# Reading a minibinder's interface with a DUF433 protein

The target is a DUF433 domain-containing protein.

Target sequence: MPDLSRITLDPDICHGKPCIRHLRWPVEVILDLVSAGMGWDEILADHPELERDDILACLHYACLPAGVW

Starting minibinder: MSRIDEEILRLGELAIEAVMAGDPEYITGFYAIMAAKGWFPGEELSLSERIRRVEEALERVESEEMRRELRRLAEALREAEREAQ

Predicted starting complex, target first:
């Protein structure tokens, strides 16, 4: 099961948008990359600060009911 | 939880399974999820436009499970559109 504790809603990071941990990586950027056809292996290779479980958490977060966003 | 929310969760489960399996249809699945939620930067998506994009995704997928969930999502959006009129 994806670990949603990897997603933060900190007003001091990305203006309170959901982001990966304390990185300046909004969840929506991950979704844009995936929707544009980038495989998660490519994302991890291009961005060594990210972990596989970060991407899974973003994808799972995106599927949650509207009240989460 | 709304019907749209329920169908997004079901489609999301299939899309995540496709990611884990290396099946490129996850791309179309997440496009449809983003359409249903209206997550396109710089665009204001009406319900009609969200429906059109979900139906576009339905035309592209071959998996019958994905097709079934995309149909159900489109139907949920159409129901919401009728209720808004």
């Amino acid at each position: 099961m994806p670990d949603l504790s990897r997603i933060t809603l900190d007003p001091d990071i990305c203006h309170g948008k959901p982001c990966i941990r304390h990185l300046r990586w909004p969840v929506e950027v991950i979704l844009d990359l995936v929707s544009a056809g980038m495989g998660w292996d490519e994302i991890l290779a291009d961005h060594p600060e990210l972990e596989r479980d970060d991407i899974l958490a973003c994808l799972h977060y995106a599927c949650l009911p509207a009240g989460v966003w | 939880m709304s019907r749209i929310d329920e169908e997004i969760l079901r489609l999301g489960e299939l899309a995540i399974e496709a990611v884990m399996a290396g099946d490129p249809e996850y791309i179309t699945g997440f496009y449809a999820i983003m359409a249903a939620k209206g997550w396109f930067p710089g665009e204001e998506l009406s319900l009609s436009e969200r429906i059109r994009r979900v139906e576009e995704a339905l035309e592209r997928v071959e998996s019958e499970e994905m097709r079934r969930e995309l149909r159900r999502l489109a139907e949920a959006l159409r129901e919401a559109e009728r209720e808004a009129q």

Structures and effects on binding alike are a prediction model's presumably reasonable guesses, and none has been measured.

## The binder's two contact helices

What happens with Gly12Ile + Ile16Thr + Tyr26Met? In the binder's first helix, Gly12 grazes target Cys63 and Ile16 rests on target Leu59 and His60. Tyr26, in the second helix, meets target Val34.

Predicted binding is greatly reduced, and the starting design remains the parent, the best design so far. The mutant cannot be placed reliably on the target. Crowding at position 12 or lost packing at the other sites could be responsible, but the replacements cannot be judged separately.

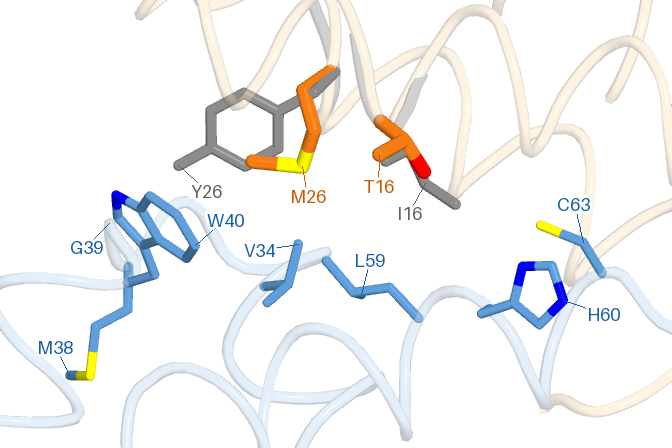
Ile16Thr and Tyr26Met laid onto the parent's pose, with old side chains gray, new ones orange, and target residues including Val34, Leu59 and His60 blue. In every panel, a dashed line is a polar contact in that particular model; only those that persist from model to model count as bonds in the text.

Can the first helix take a charge, as in Leu9Arg? The leucine lies against target Cys63.

This mutant scores below the parent and has no trustworthy docked position. Arginine's charged tip probably suits this largely nonpolar spot poorly.

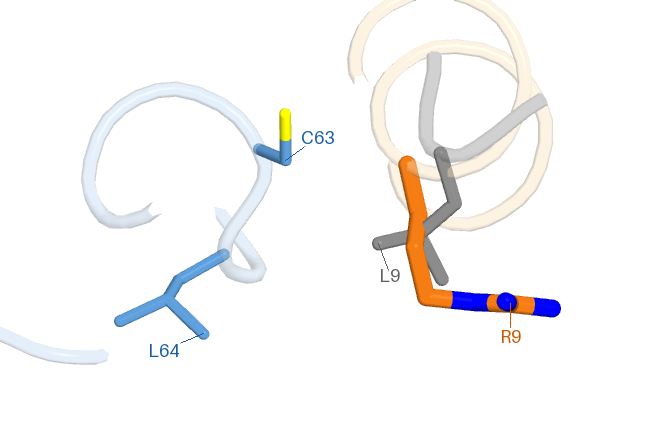
Leu9Arg beside target Cys63 and Leu64.

How about Val19Thr, which keeps the shape but exchanges a methyl group for a hydroxyl? Val19, farther along the same helix, touches target Trp40 and Leu59.

Predicted binding is reduced, with no dependable model of the complex. A likely reason is that the hydroxyl gives up water without finding a good partner among these hydrophobic side chains.

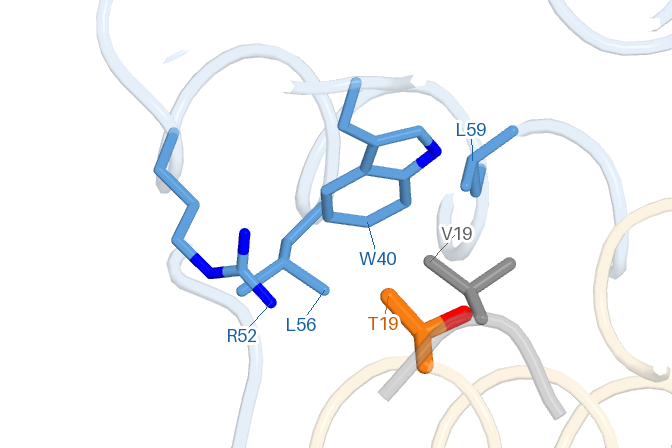
Val19Thr near target Trp40, Arg52, Leu56 and Leu59.

## The second helix and the loop beyond it

What does Trp39Lys do? This tryptophan, in the loop after the binder's second helix, presses against target Leu31, Ala62 and Trp69.

Predicted binding is improved, and the mutant becomes the parent. Lys39 still lies against target Trp69 and now hydrogen-bonds to it through its own backbone. Binder Lys37 gains a hydrogen bond to the backbone of target Gly67, while binder Leu9 reaches target Leu64 and Pro65. A slimmer, flexible side chain may let the target's tail settle closer.

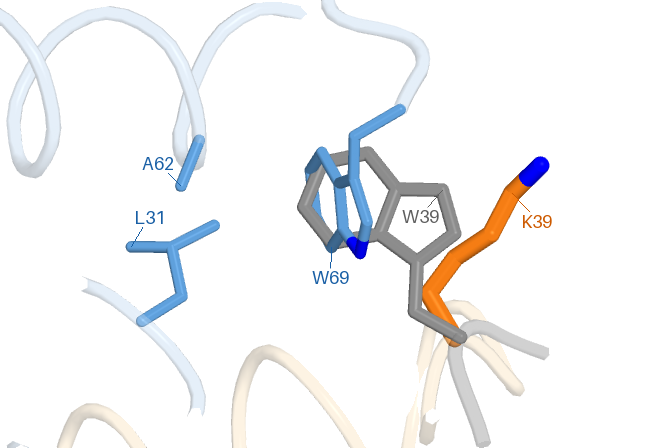
Trp39Lys with target Leu31, Ala62 and Trp69.

And Pro41Met, in the same loop? The proline sits against target Asp32.

The mutant scores above the parent and is carried forward. Met41 keeps that contact and adds a hydrogen bond from its backbone to target Asp32, while binder Met34 picks up target Trp69. Proline has no backbone NH, so restoring this donor plausibly explains the gain.

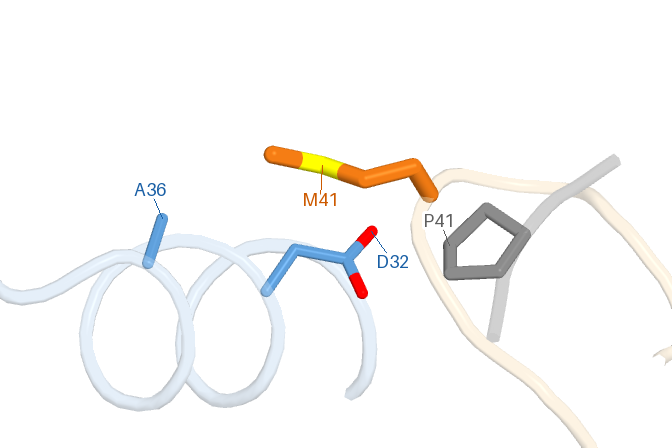
Pro41Met next to target Asp32 and Ala36.

What follows from Asp5Ala + Ile33Thr + Met34Arg? Asp5, in the first helix, contacts target Pro65. In the second, Ile33 brushes target Ala62 and Cys63, and Met34 covers target Leu31, Asp32 and Trp69.

Predicted binding is sharply reduced, and no convincing complex emerges. Putting polar and charged groups against a mostly hydrophobic surface may be costly, though the change at position 5 could also contribute.

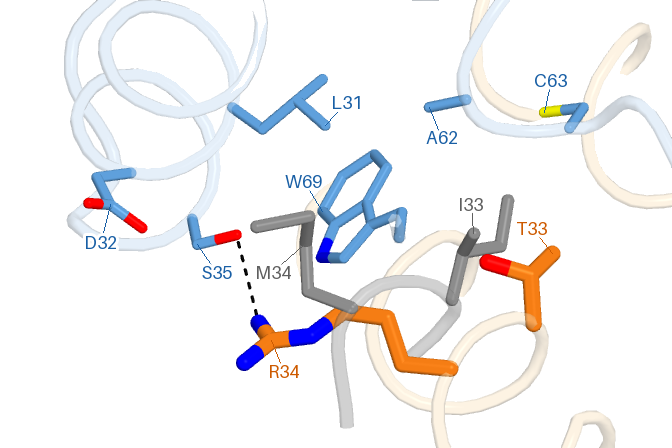
Met34Arg and Ile33Thr facing target Leu31, Asp32, Ala62, Cys63 and Trp69.

Where does Ile27Lys + Phe30Tyr + Lys37Gly land? All are in the second helix, where Ile27 meets target Gly37 and Phe30 rests on target Leu59 and Cys63. Lys37 lies along target Trp69 and hydrogen-bonds to the backbone of target Ala62, Leu64 and Gly67.

It lands far below the parent, with its placement uncertain. Glycine cannot make lysine's side-chain hydrogen bonds, and tyrosine may bury a hydroxyl, but neither explanation is tested alone.

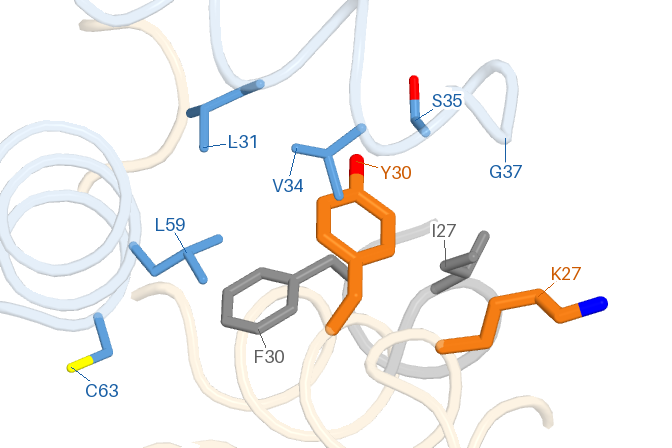
Phe30Tyr and Ile27Lys near target Val34, Gly37, Leu59 and Cys63.

Does trading a ring for a smaller, branched side chain matter in Phe40Leu? The binder's loop phenylalanine leans on target Ser35.

Predicted binding is greatly improved, making this the new parent. Leu40 only skims target Asp32 and Ser35, but neighboring binder Met41 now reaches target Ala36. Removing the ring may let the loop seat better, although such modest contact changes hardly explain the size of the gain.

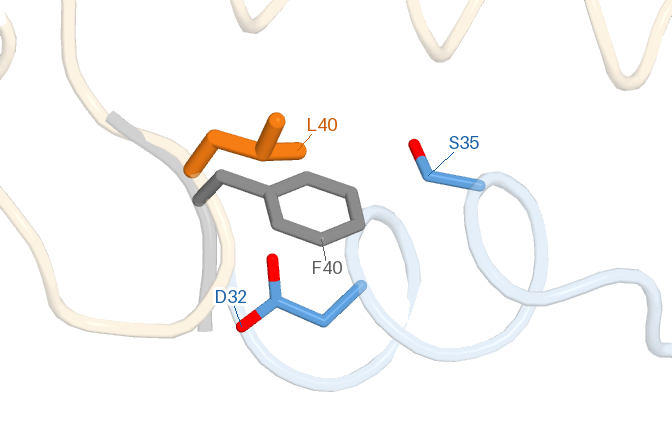
Phe40Leu beside target Asp32 and Ser35.

## The helical face and its edges

Is one hydrophobic side chain as good as another in Leu9Met? In the current parent, Leu9 contacts target Pro65.

The mutant scores below the parent. Met9 loses that contact and makes only a glancing one with target Cys63. Since arginine also fares worse here, leucine's branched shape may matter along with its hydrophobicity.

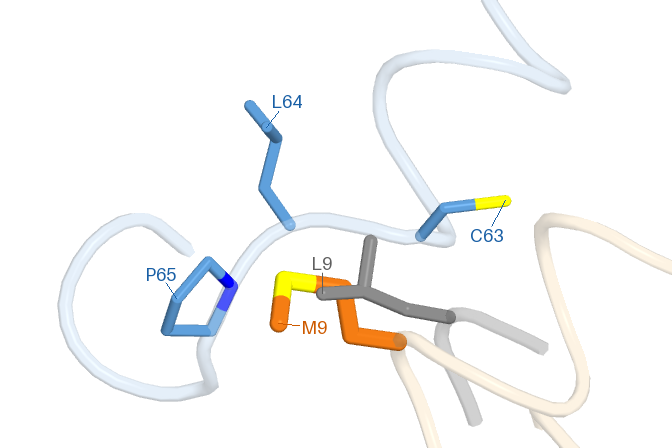
Leu9Met with target Cys63, Leu64 and Pro65.

What about Ile8Leu next door, which simply moves a branch? Ile8 sits on target Cys63.

Predicted binding is reduced. Leu8 scarcely reaches the cysteine, and binder Met1 loses its contact with target Pro65. Branching close to the backbone seems to fit this spot better and may help position the start of the helix.

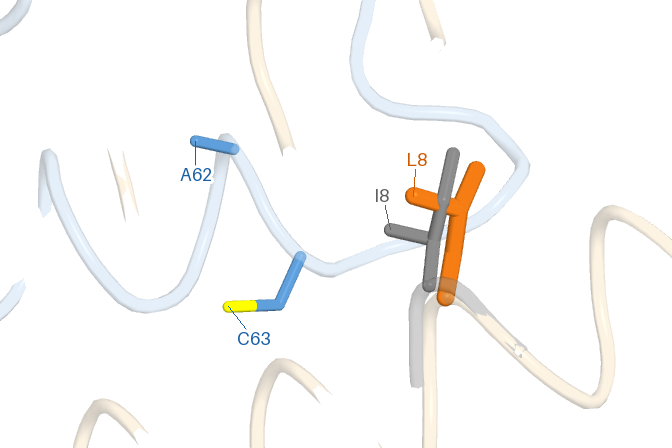
Ile8Leu opposite target Ala62 and Cys63.

How does the second helix respond to a polar side chain in Ile27Gln? The isoleucine rests against Gly37 in a target loop.

Predicted binding is essentially unchanged, so the parent stays. Gln27 keeps the contact and adds target Val34. Its methylene groups can presumably supply the packing, and an extra contact need not bring any benefit.

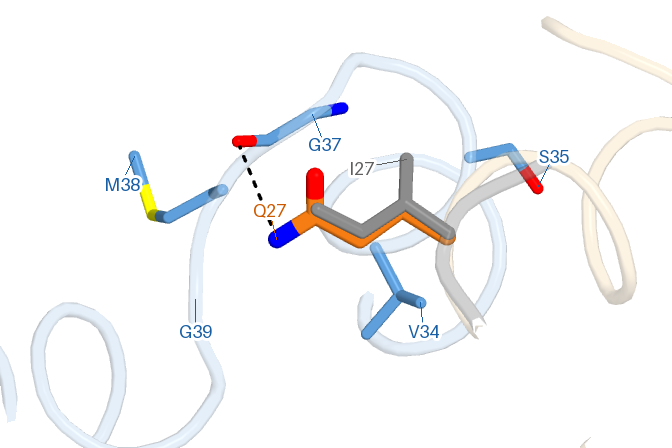
Ile27Gln near target Val34, Ser35 and Gly37.

What if that replacement comes with others, as Val19Leu + Ile27Gln + Met34Gly? In the parent, Val19 touches target Trp40, Ile27 touches target Gly37, and Met34 spans target Leu31, Asp32 and Trp69.

This mutant scores above the parent, and all three replacements are kept. Leu19 stays on target Trp40, Gln27 meets target Val34 and Gly37, and binder Gly34 just grazes target Trp69. Because Ile27Gln alone is neutral, the gain may come from leucine's longer reach, the room glycine leaves, or the combination.

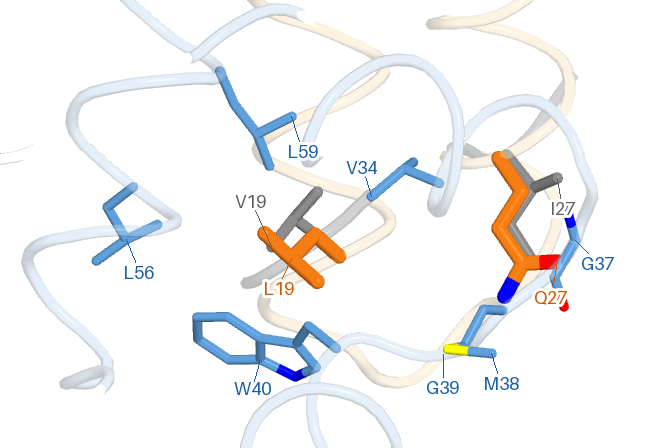
Ile27Gln and Val19Leu with target Val34, Gly37, Trp40 and Leu59.

Does an aromatic ring suit the binder's N-terminus, in Met1Phe? Met1 lies against target Pro65.

The mutant falls far below the parent. Phe1 still meets that proline and binder Leu9 gains target Leu64, but distant binder Met41 loses target Ser35. The rigid ring might shift the whole binder, though the contacts do not account for so large a drop.

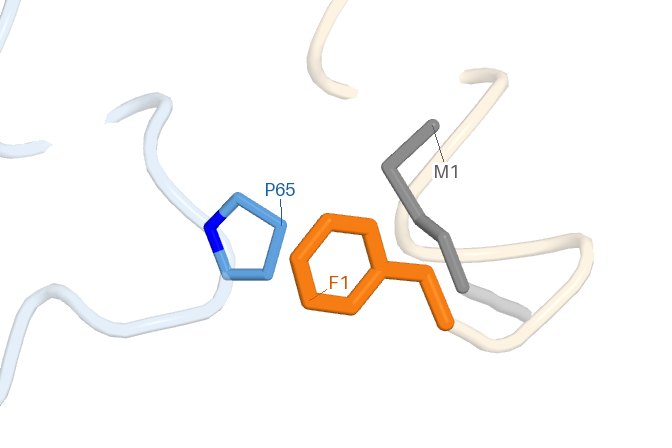
Met1Phe beside target Pro65.

What comes of Met20Asn at the other end of the first helix? Met20 has only light contact with target Trp40, Arg52 and Leu56.

Predicted binding is reduced. Asn20 retains just a faint touch on target Arg52. Even loose cover of a hydrophobic surface appears useful, and a short polar side chain probably cannot provide it.

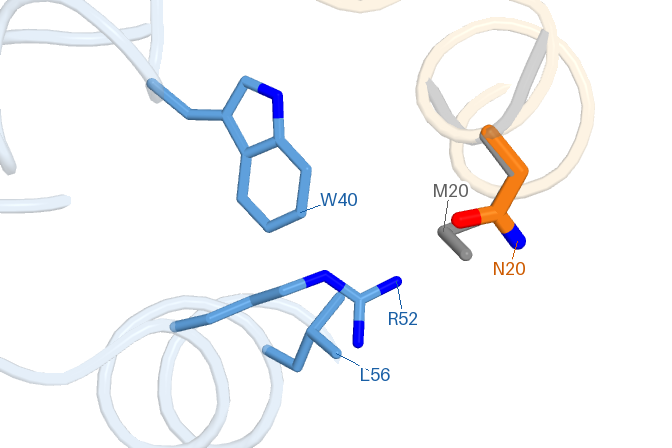
Met20Asn near target Trp40, Arg52 and Leu56.

Can a flexible chain stand in for a ring in Phe30Met? Binder Phe30 nestles among target Val34, Leu59 and Cys63.

Here predicted binding is greatly reduced. Met30 touches the same residues, and binder Leu9 adds target Leu64, so the contacts alone offer no explanation. The broad, rigid ring presumably fills this space more completely.

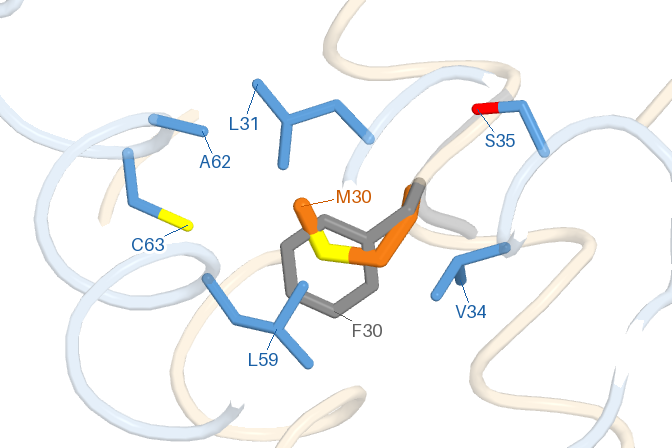
Phe30Met amid target residues including Val34, Leu59 and Cys63.

## The binder's loop and aromatic side chains

What changes with Lys39Arg, which keeps the positive charge? Binder Lys39 lies against target Trp69 and, in this parent, hydrogen-bonds to that residue's backbone.

The mutant scores about level with the parent, and lysine is retained. Arg39 makes the same contacts, suggesting that either long, basic side chain serves.

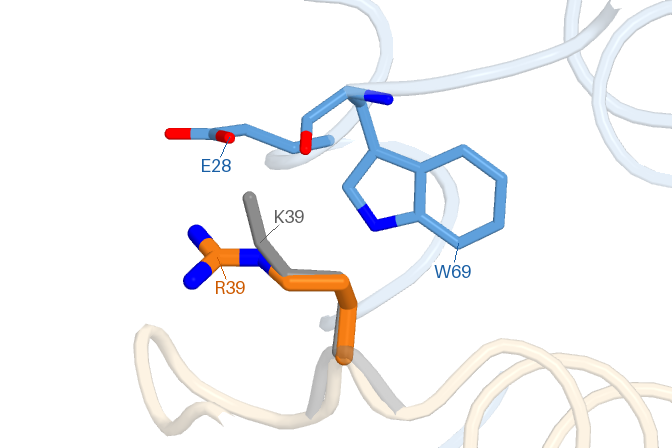
Lys39Arg with target Glu28 and Trp69.

How does a reshuffle of hydrophobic residues, Leu9Phe + Phe30Leu + Ile33Leu, fare? Leu9 contacts target Cys63 and Pro65, Phe30 contacts target Val34, Leu59 and Cys63, and Ile33 skims target Ala62 and Cys63.

It scores far below the parent and yields no reliable arrangement. No single replacement can be blamed, but the result agrees with earlier signs that shape matters at binder positions 9 and 30.

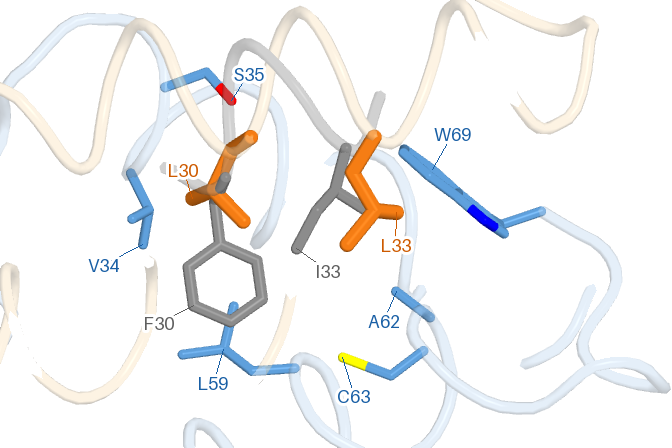
Phe30Leu and Ile33Leu facing target Val34, Leu59, Ala62 and Cys63.

What happens to the loop with Lys39Val + Leu40Ser + Gly42Lys? Lys39 has its packing and hydrogen bond with target Trp69, Leu40 lightly touches target Asp32 and Ser35, and Gly42 brushes target Asp32.

Predicted binding is strongly reduced. Val39 keeps the packing without the hydrogen bond, while Ser40 and Lys42 make no lasting contact. Binder Met41 shifts to target Glu28, losing target Ser35, Ala36 and its backbone bond to Asp32. Elsewhere, binder Gln27 gains a hydrogen bond to the backbone of target Gly37, and binder Lys37 meets target Cys63. These gains apparently cannot offset a displaced loop.

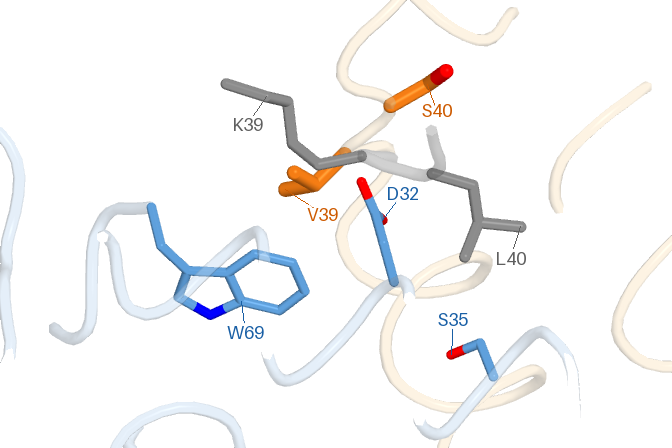
Lys39Val and Leu40Ser near target Asp32, Ser35 and Trp69.

What is the effect of removing a hydroxyl in Tyr26Phe? Binder Tyr26 rests on target Val34 and hydrogen-bonds to the backbone of target Trp40.

The mutant scores below the parent. Phe26 loses the bond while touching target Val34, Gly37, Met38 and Gly39. Binder Leu9 and Met20 gain packing on target Leu64 and Trp40, respectively, and binder Gln27 bonds to the backbone of target Ser35. However, binder Gln27, Phe30 and Tyr31 lose their respective contacts with target Val34, Cys63 and Ser35. The hydroxyl probably helps hold the second helix in register.

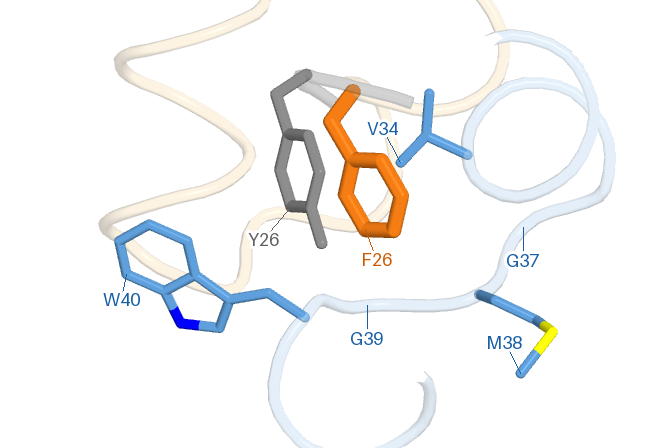
Tyr26Phe beside target Val34, Gly37, Met38, Gly39 and Trp40.

## The whole interface

The best design carries Val19Leu + Ile27Gln + Met34Gly + Trp39Lys + Phe40Leu + Pro41Met. Its predicted binding is greatly improved over the start, and its interface is modelled with confidence.

Final sequence: MSRIDEEILRLGELAIEALMAGDPEYQTGFYAIGAAKGKLMGEELSLSERIRRVEEALERVESEEMRRELRRLAEALREAEREAQ

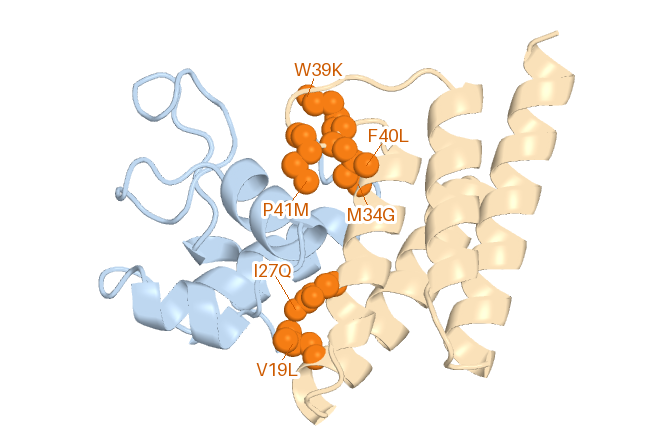
The final complex, with the target pale blue, the binder pale orange, and side chains that differ from the start as orange spheres.

So what does this target want from a binder? The predictions favor closely fitted hydrophobic side chains: binder Ile8 and Leu9 around target Cys63 and Pro65, and binder Phe30 among target Val34, Leu59 and Cys63. Near target Trp40, they favor nonpolar residues at binder positions 19 and 20.

They also favor hydrogen bonds to exposed target backbone, made by binder Tyr26 and, along the target's tail, by binder Lys37, although the latter is never replaced alone. The binder's loop does best with lysine or arginine at 39, leucine over phenylalanine at 40, and methionine at 41, whose backbone can bond to target Asp32. Position 27 accepts isoleucine or glutamine, and position 34 can do without a side chain, at least alongside its accompanying replacements.

The predictions disfavor arginine or methionine at binder position 9, leucine at 8, small polar residues at 19 and 20, phenylalanine at 1, and loss of the ring at 30 or the hydroxyl at 26. On this surface, they reward shape and well-placed hydrogen bonds more consistently than added contact.